# Designing a minibinder against NuoE

The target surface mixes aromatic side chains, charged groups and loops with exposed backbone. The chemical problem is to cover its greasy parts closely while giving a partner to any polar group that loses its water. The target is NuoE, a subunit of bacterial NADH-quinone oxidoreductase, and the binder is a 66-residue helical miniprotein.

Target sequence: MKGTSPAEVRKALDEVASALPPKRESLIPALQLVQEKLGWLPKSAMLGISKYLRVPESEVWGTASFYAQFRFSPVGRNILTVCRGTACHVRGSAGILKELEKELNVNVGETTPDLKFTLQQVACFGSCALAPVLVVNGKVYGRQTRQSAKKILDQLKRASSSKR

Starting binder: GYSKKERREIMEEKIQRDRRAAKYYGVSKKELEKKIEPFLKTPKSDKELFKLLKKINKKLYKVIFN

Folding the sequences together gives this model.
Amino acid sequence: MKGTSPAEVRKALDEVASALPPKRESLIPALQLVQEKLGWLPKSAMLGISKYLRVPESEVWGTASFYAQFRFSPVGRNILTVCRGTACHVRGSAGILKELEKELNVNVGETTPDLKFTLQQVACFGSCALAPVLVVNGKVYGRQTRQSAKKILDQLKRASSSKR
Amino acid sequence: GYSKKERREIMEEKIQRDRRAAKYYGVSKKELEKKIEPFLKTPKSDKELFKLLKKINKKLYKVIFN
């Protein structure tokens, strides 16, 4: 599973070259632009940025992997986020995460092969009164259980099938 | 500065991101795990945290990029 074609990577790099001068100061903006276009940072895109900016590959990787905003896996159409903050953990967020990993057959942080779902976690949403929290495409669902989270996922699977 | 919990979370996130990258970049899981294993610990200070992050990146660069 590639997630992104060589032609799509080439087009994103052409946009980098069009928008940003070929120098070190363009590194973070270039990574951001590529991720905006592709949804993530394929290896070939980072190699292309390294070549265009004349920045060592190790520095490109080091910068990209240091900042949490950058993604190294494709992003699915639906993004499910489970809170792992202390309040959510005490109230069973780990079980919700395990249930979703089972149902999607992916580990946390991964995207399903059909590119429909990305499962991720965050340390804290800052909303302990709603724990345990699941966020789906920006919509917040509080007081979740394994069963309610599974029901939400099942509804998303049906909606995704009818949209093709 | 970061708390001990925050430093652990930063390390865990870094490791998870490296594992995802390896999966989607086509890098051997076994070789990646061997490079990460020495760094599976909670840094005791911000200075140690940044040292570990730099060491991880240096060790993994060739595995990920050739």

Nothing here is measured: the structures are modelled, and each effect on binding is a computed judgment of the modelled interface. Every trial mutates the binder and is compared with the baseline, the best design up to that point.

## The aromatic contacts of helices 1 and 3

Trial 1. Binder Ala21 rests against target Trp61 and Phe72. Binder Tyr24 contacts target Met1, Trp40, Ser73 and Pro74 and hydrogen-bonds to the Thr111 backbone, while binder Phe65 lies against target Lys43, Met46, Leu47, Glu57 and Trp61. What follows from valine in place of Ala21, lysine in place of Tyr24 and tryptophan in place of Phe65?

Prediction: The combination is computed to be unfavorable and is dropped. The model cannot place this variant reliably. Crowding or the loss of the tyrosine ring could be responsible, but the mutations cannot be separated.

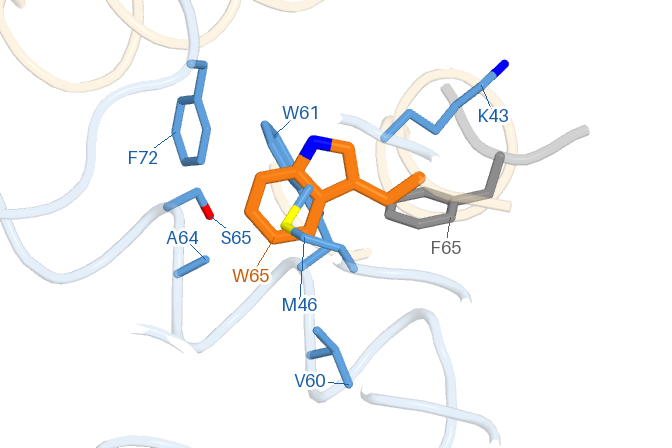
Tryptophan in place of Phe65, overlaid on the baseline pose near target Lys43, Met46 and Trp61, with the old side chain gray, the new one orange and target residues blue. Throughout, dashed lines are the polar contacts of just the one model drawn; the text counts only contacts that most of the models share.

Trial 2. What about methionine in place of Phe65 alone, changing the side chain beside target Met46, Leu47 and Trp61?

Prediction: This is predicted to be deleterious, so phenylalanine stays. No dependable pose emerges. Methionine is also hydrophobic, which suggests that the patch needs the shape of a flat, rigid ring as well.

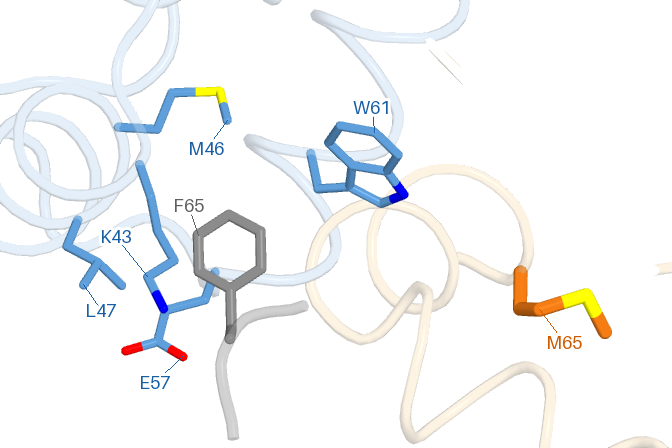
Methionine in place of Phe65, overlaid on the baseline pose near target Met46, Leu47 and Trp61.

Trial 3. Binder Tyr25 hydrogen-bonds to the backbone of target Leu41 and leans on Lys43 and Met46. How does valine in place of Tyr25 fare?

Prediction: Valine is computed to be unfavorable and is not kept. The binding arrangement is uncertain, but a short side chain with no hydroxyl presumably cannot reach the target backbone or cover the same surface.

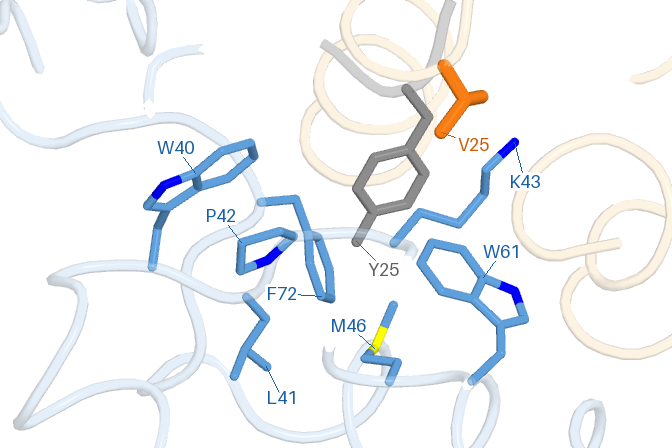
Valine in place of Tyr25, overlaid on the baseline pose near target Leu41, Lys43 and Met46.

Trial 4. Binder Asp18 sits against target Trp61. What is the effect of histidine in place of Asp18?

Prediction: The mutation is predicted to be strongly beneficial, and His18 enters the baseline. It keeps the contact with Trp61 and adds a hydrogen bond to it, while binder Tyr25 trades target Met46 for Trp40. A small polar ring probably suits the indole better than a carboxylate, which is costly to strip of water.

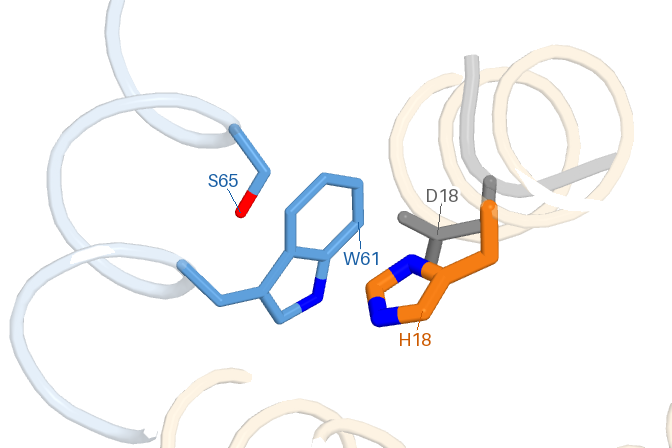
Histidine in place of Asp18, with target Trp61 and Ser65.

## The target's loops and central helix

Trial 5. Binder Lys23 forms a salt bridge with target Glu110. Binder Tyr24 now touches target Trp40, Ser73, Pro74, Glu110 and Thr111, still bonding to the Thr111 backbone. What comes of valine in place of Lys23 with phenylalanine in place of Tyr24?

Prediction: The pair is computed to be highly unfavorable and is discarded. Its pose is unreliable. Both polar links to this loop become chemically impossible, a plausible cause, though their shares are unknown.

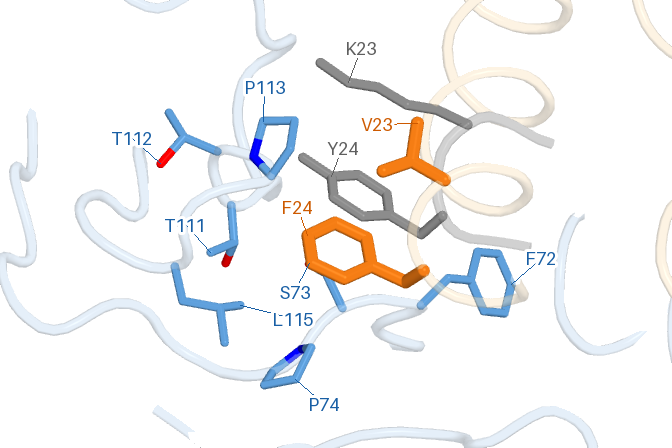
Valine in place of Lys23 and phenylalanine in place of Tyr24, near target Ser73, Pro74 and Thr111.

Trial 6. Binder Arg17 hydrogen-bonds to the backbone of target Ser65, Tyr67 and Phe70 and contacts Ser65, Ala68 and Phe72. What does lysine in place of Arg17 do?

Prediction: The swap is predicted to be neutral, and arginine remains. Lysine retains only the bond and contact with Ser65. The contacts do not explain why that loss costs so little, though a long, positive donor may be enough.

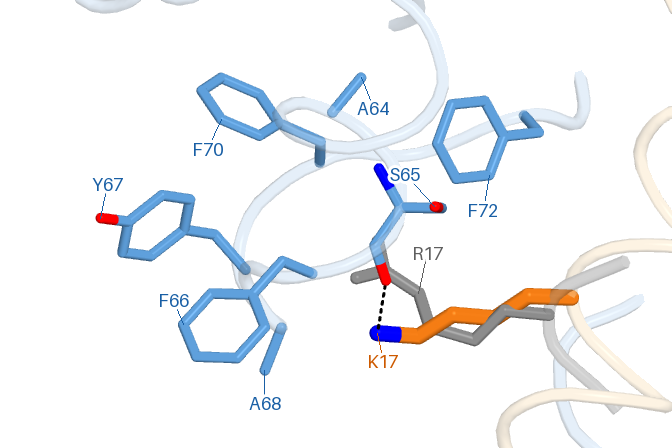
Lysine in place of Arg17, with target Ser65, Tyr67, Ala68 and Phe70.

Trial 7. Binder Phe65 still covers the patch around target Met46, Leu47 and Trp61. What happens with serine in place of Phe65?

Prediction: A strongly deleterious effect is predicted, so the baseline stands. The model finds no trustworthy pose. Small, polar serine would probably leave the patch uncovered, consistent with the preference for a ring suggested by methionine.

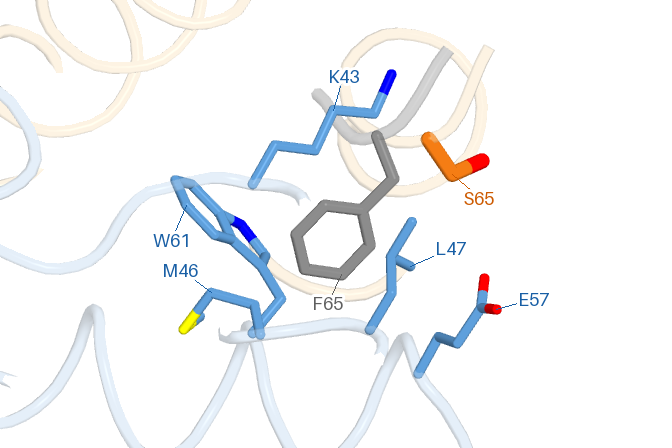
Serine in place of Phe65, with target Met46, Leu47 and Trp61.

Trial 8. Binder His18 both touches and hydrogen-bonds to target Trp61. How does phenylalanine in place of His18 compare?

Prediction: Phenylalanine is computed to be very unfavorable, and histidine stays. The variant cannot be docked with confidence. Since histidine outranks both aspartate and phenylalanine, the position seems to need a compact ring that can also hydrogen-bond.

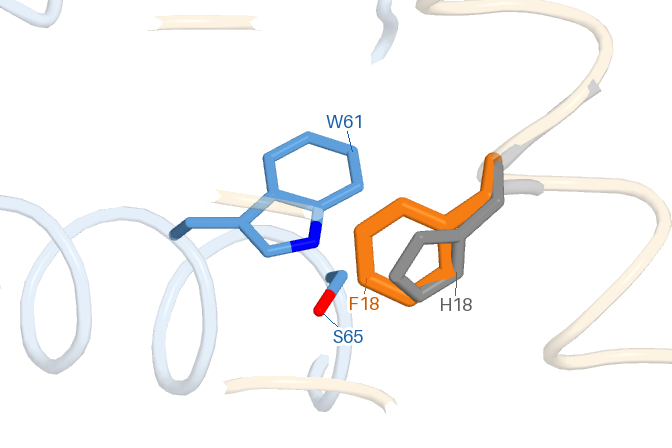
Phenylalanine in place of His18, overlaid on the baseline pose near target Trp61 and Ser65.

Trial 9. Binder Tyr24 bonds to the target's Thr111 backbone, Phe65 covers the target's Met46 patch, and the backbone of binder Asn66 bonds to target Lys43. What results from phenylalanine in place of Tyr24, glutamine in place of Phe65 and threonine in place of Asn66?

Prediction: Together they are predicted to be strongly deleterious, and none is kept. The pose is again doubtful. Losing Phe65 could suffice, given the earlier single mutations, so this says little about the other two positions.

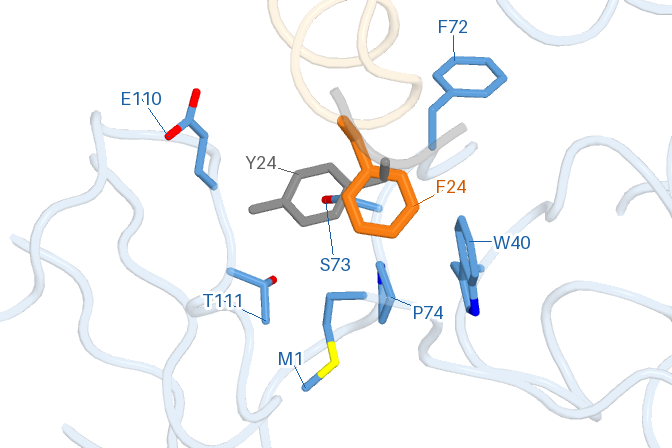
Phenylalanine in place of Tyr24, with target Trp40, Pro74 and Thr111.

## Helix 1 beside target Phe72 and His89

Trial 10. Binder Arg20 lies against target Gly109. What is expected from glutamate in place of Arg20?

Prediction: Glutamate is computed to be favorable and joins the baseline. It contacts target Phe72 and Ser73, hydrogen-bonding to the backbone of the first and to the second. Binder Lys14 gains a bond to the target's Gly62 backbone and Tyr24 reaches target Phe72, while Arg17 leaves target Ala68. The shorter side chain may fit this loop better.

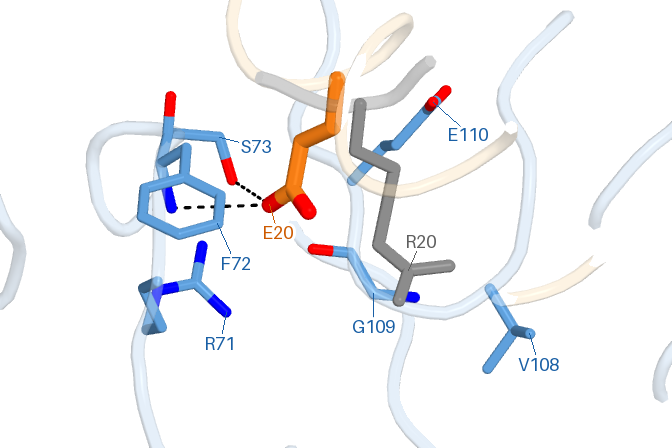
Glutamate in place of Arg20, with target Phe72, Ser73 and Gly109.

Trial 11. Binder Lys5 and Glu9 have no lasting target contacts, while Glu20 bonds to target Phe72 and Ser73. What about glutamate in place of Lys5, glutamine in place of Glu9 and valine in place of Glu20?

Prediction: This set is predicted to be beneficial, and all three carry forward. Glu5 grazes target His89, Gln9 hydrogen-bonds to it, and Val20 nestles against target Phe72 and Gly109. Binder Gln16 gains a bond to the target's Val108 backbone and Arg17 regains target Ala68, while the recent gains at Lys14 and Tyr24 disappear. No single mutation can be credited, but Glu20's hydrogen bonds appear dispensable.

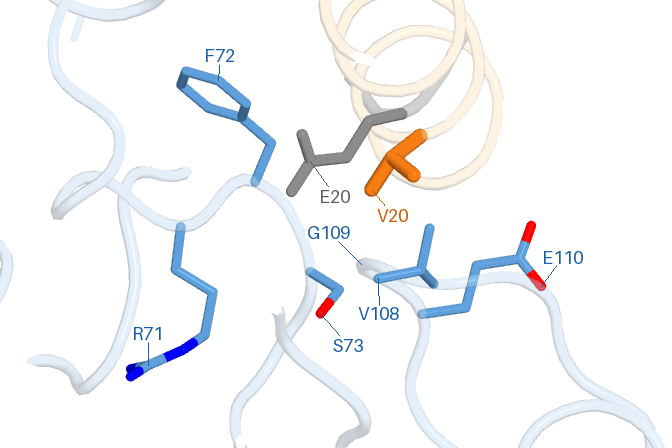
Valine in place of Glu20, with target Phe72, Ser73 and Gly109.

## Helix 3 along target Trp61

Trial 12. Binder Asn57 touches target Gly62 and hydrogen-bonds to Ser65, and binder Tyr61 rests on target Glu57, Ser58 and Trp61. How do threonine in place of Asn57 and phenylalanine in place of Tyr61 fare?

Prediction: The result is computed to be favorable, and both enter the baseline. Thr57 only brushes the target, while Phe61 keeps the tyrosine's partners. The backbone of binder Ile64 gains a bond to target Lys43, and Tyr24 regains target Met1. However, binder Lys14 loses its bond to target Ser65, Ile64 leaves target Trp61, and Phe65 leaves target Glu57. The helix may settle differently, but these contacts offer no clear explanation.

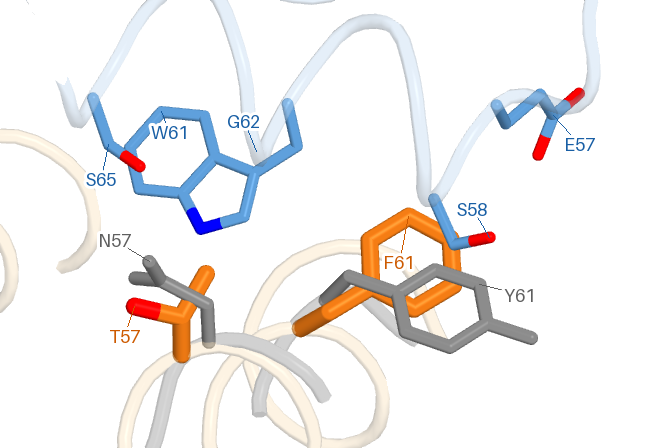
Threonine in place of Asn57 and phenylalanine in place of Tyr61, with target Glu57, Ser58, Trp61, Gly62 and Ser65.

## Charged positions on helix 1

Trial 13. Binder Lys23 still pairs with target Glu110. What does phenylalanine in place of Lys23 do on its own?

Prediction: It is predicted to be deleterious, so lysine is retained. Phe23 finds no consistent partner, and binder Glu13 loses a contact with target Gln121. The missing salt bridge is the likely cause, and may also have contributed when valine occupied this position.

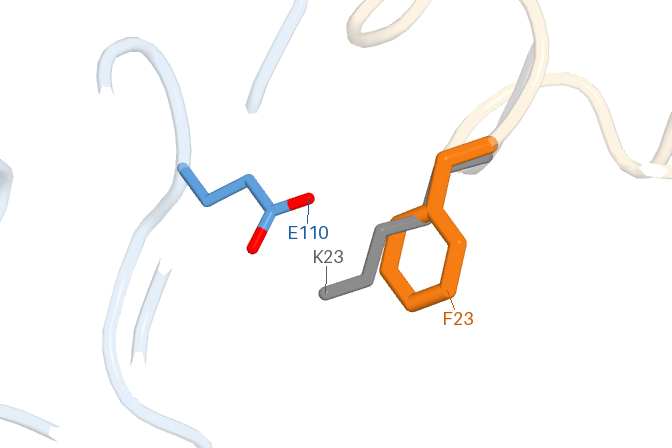
Phenylalanine in place of Lys23, with target Glu110.

Trial 14. Binder Arg17 still bonds to the backbone of target Ser65, Tyr67 and Phe70. What does lysine in place of Arg17 do in this updated baseline?

Prediction: Once more the effect is predicted to be neutral, and arginine stays. Lysine bonds to the backbone of target Ser65 and Tyr67 and touches Phe72, while binder Glu13 loses target Gln121. Either positive donor apparently serves these carbonyls.

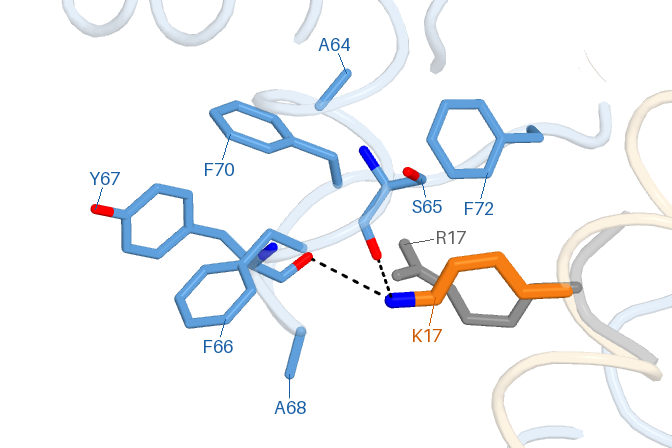
Lysine in place of Arg17, with target Ser65, Tyr67, Phe70 and Phe72.

Trial 15. In the current model, binder Gln9 only skims target Arg84 and His89. What follows from glutamate in place of Gln9?

Prediction: This reversion is computed to make no appreciable difference, and glutamine remains. Glu9 forms a salt bridge with target Arg84, but at the edge of the interface, water may compete well enough to cancel the gain.

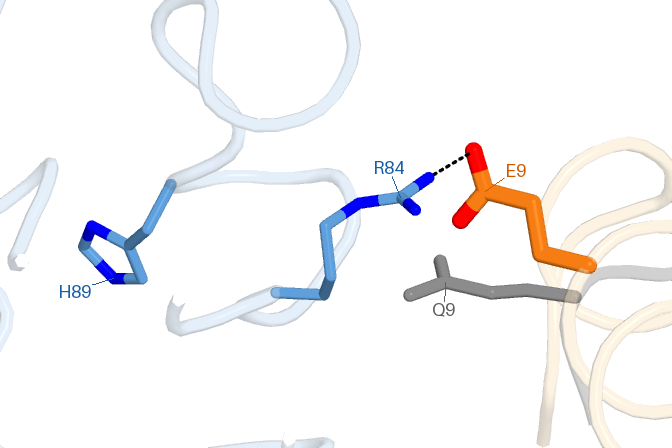
Glutamate in place of Gln9, with target Arg84 and His89.

## Helices 1 and 3 together

Trial 16. Binder Gln16 contacts target Val108 and bonds to its backbone, while binder Phe61 lies against target Glu57, Ser58 and Trp61. What comes of asparagine in place of Gln16 and isoleucine in place of Phe61?

Prediction: The pair is predicted to be strongly deleterious and is set aside. Asn16 loses the bond and hardly reaches Val108, whereas Ile61 keeps the same neighbors. Binder Ile64 and Phe65 both lose target Lys43, although several older contacts return. Shorter reach, the missing ring or both could be responsible.

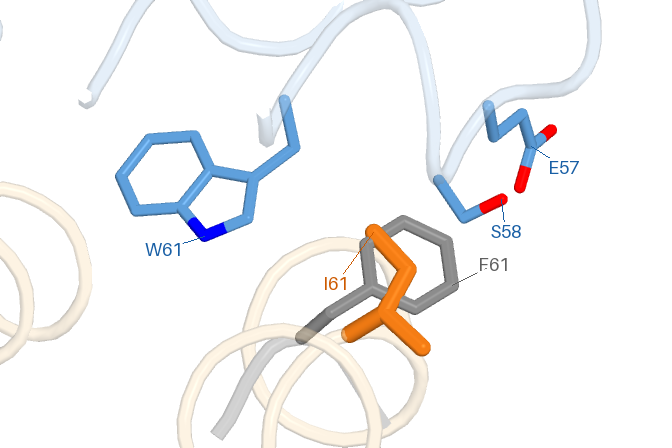
Isoleucine in place of Phe61, with target Glu57, Ser58 and Trp61.

Trial 17. Binder Arg17 bonds to the target's backbone around Tyr67, Ala21 sits against target Trp61 and Phe72, and Phe61 flanks target Glu57, Ser58 and Trp61. What about lysine in place of Arg17, methionine in place of Ala21 and tyrosine in place of Phe61?

Prediction: The outcome is computed to be highly unfavorable, leaving the baseline unchanged. Lys17 lacks the bond to target Phe70, yet Met21 adds contact with target Ser65 and Tyr61 bonds to target Glu57. Lysine alone is neutral and tyrosine appears in earlier baselines, so crowding by methionine is a reasonable but unproven suspect.

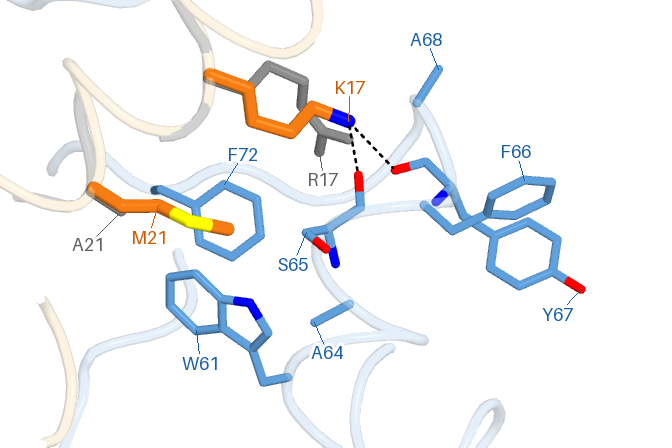
Lysine in place of Arg17 and methionine in place of Ala21, with target Trp61, Ser65, Tyr67 and Phe72.

## What the target wants from a binder

The best design comes from trial 12. Its modelled interface is confident, and it is predicted to be far more favorable than the start. It carries Glu5, Gln9, His18, Val20, Thr57 and Phe61.

Final binder: GYSKEERRQIMEEKIQRHRVAAKYYGVSKKELEKKIEPFLKTPKSDKELFKLLKKITKKLFKVIFN

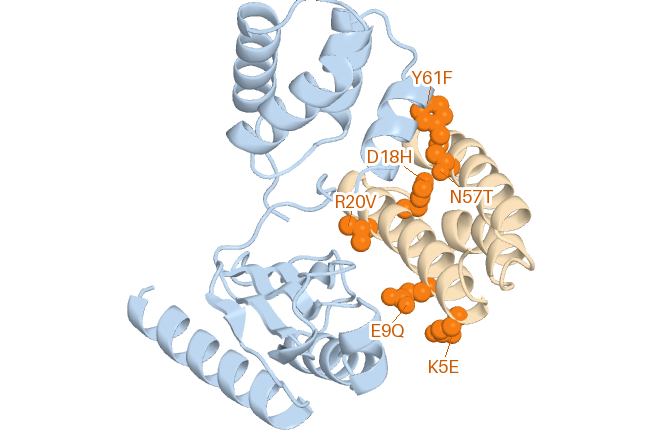
The whole final complex, with the target pale blue, the binder pale orange and side chains that differ from the start as orange spheres.

The predictions favor a binder built around target Trp61, with histidine at binder position 18 and phenylalanine at 65, the latter also covering target Met46 and Leu47. They favor Tyr25 reaching the target's Leu41 backbone and Lys23 pairing with target Glu110. Binder position 17 accepts arginine or lysine, position 9 accepts glutamine or glutamate, and position 20 appears to suit something shorter than arginine beside target Phe72.

Evidence from combined mutations is less certain, but supports keeping the binder's Gln16 and Tyr24 as bonds to the target backbone, a small residue at 21 and a ring at 61. The predictions argue against replacing Phe65 with a flexible or polar residue, shortening Tyr25, or putting a purely hydrophobic ring at 18 or 23. They also caution against assuming that an extra contact makes a better design.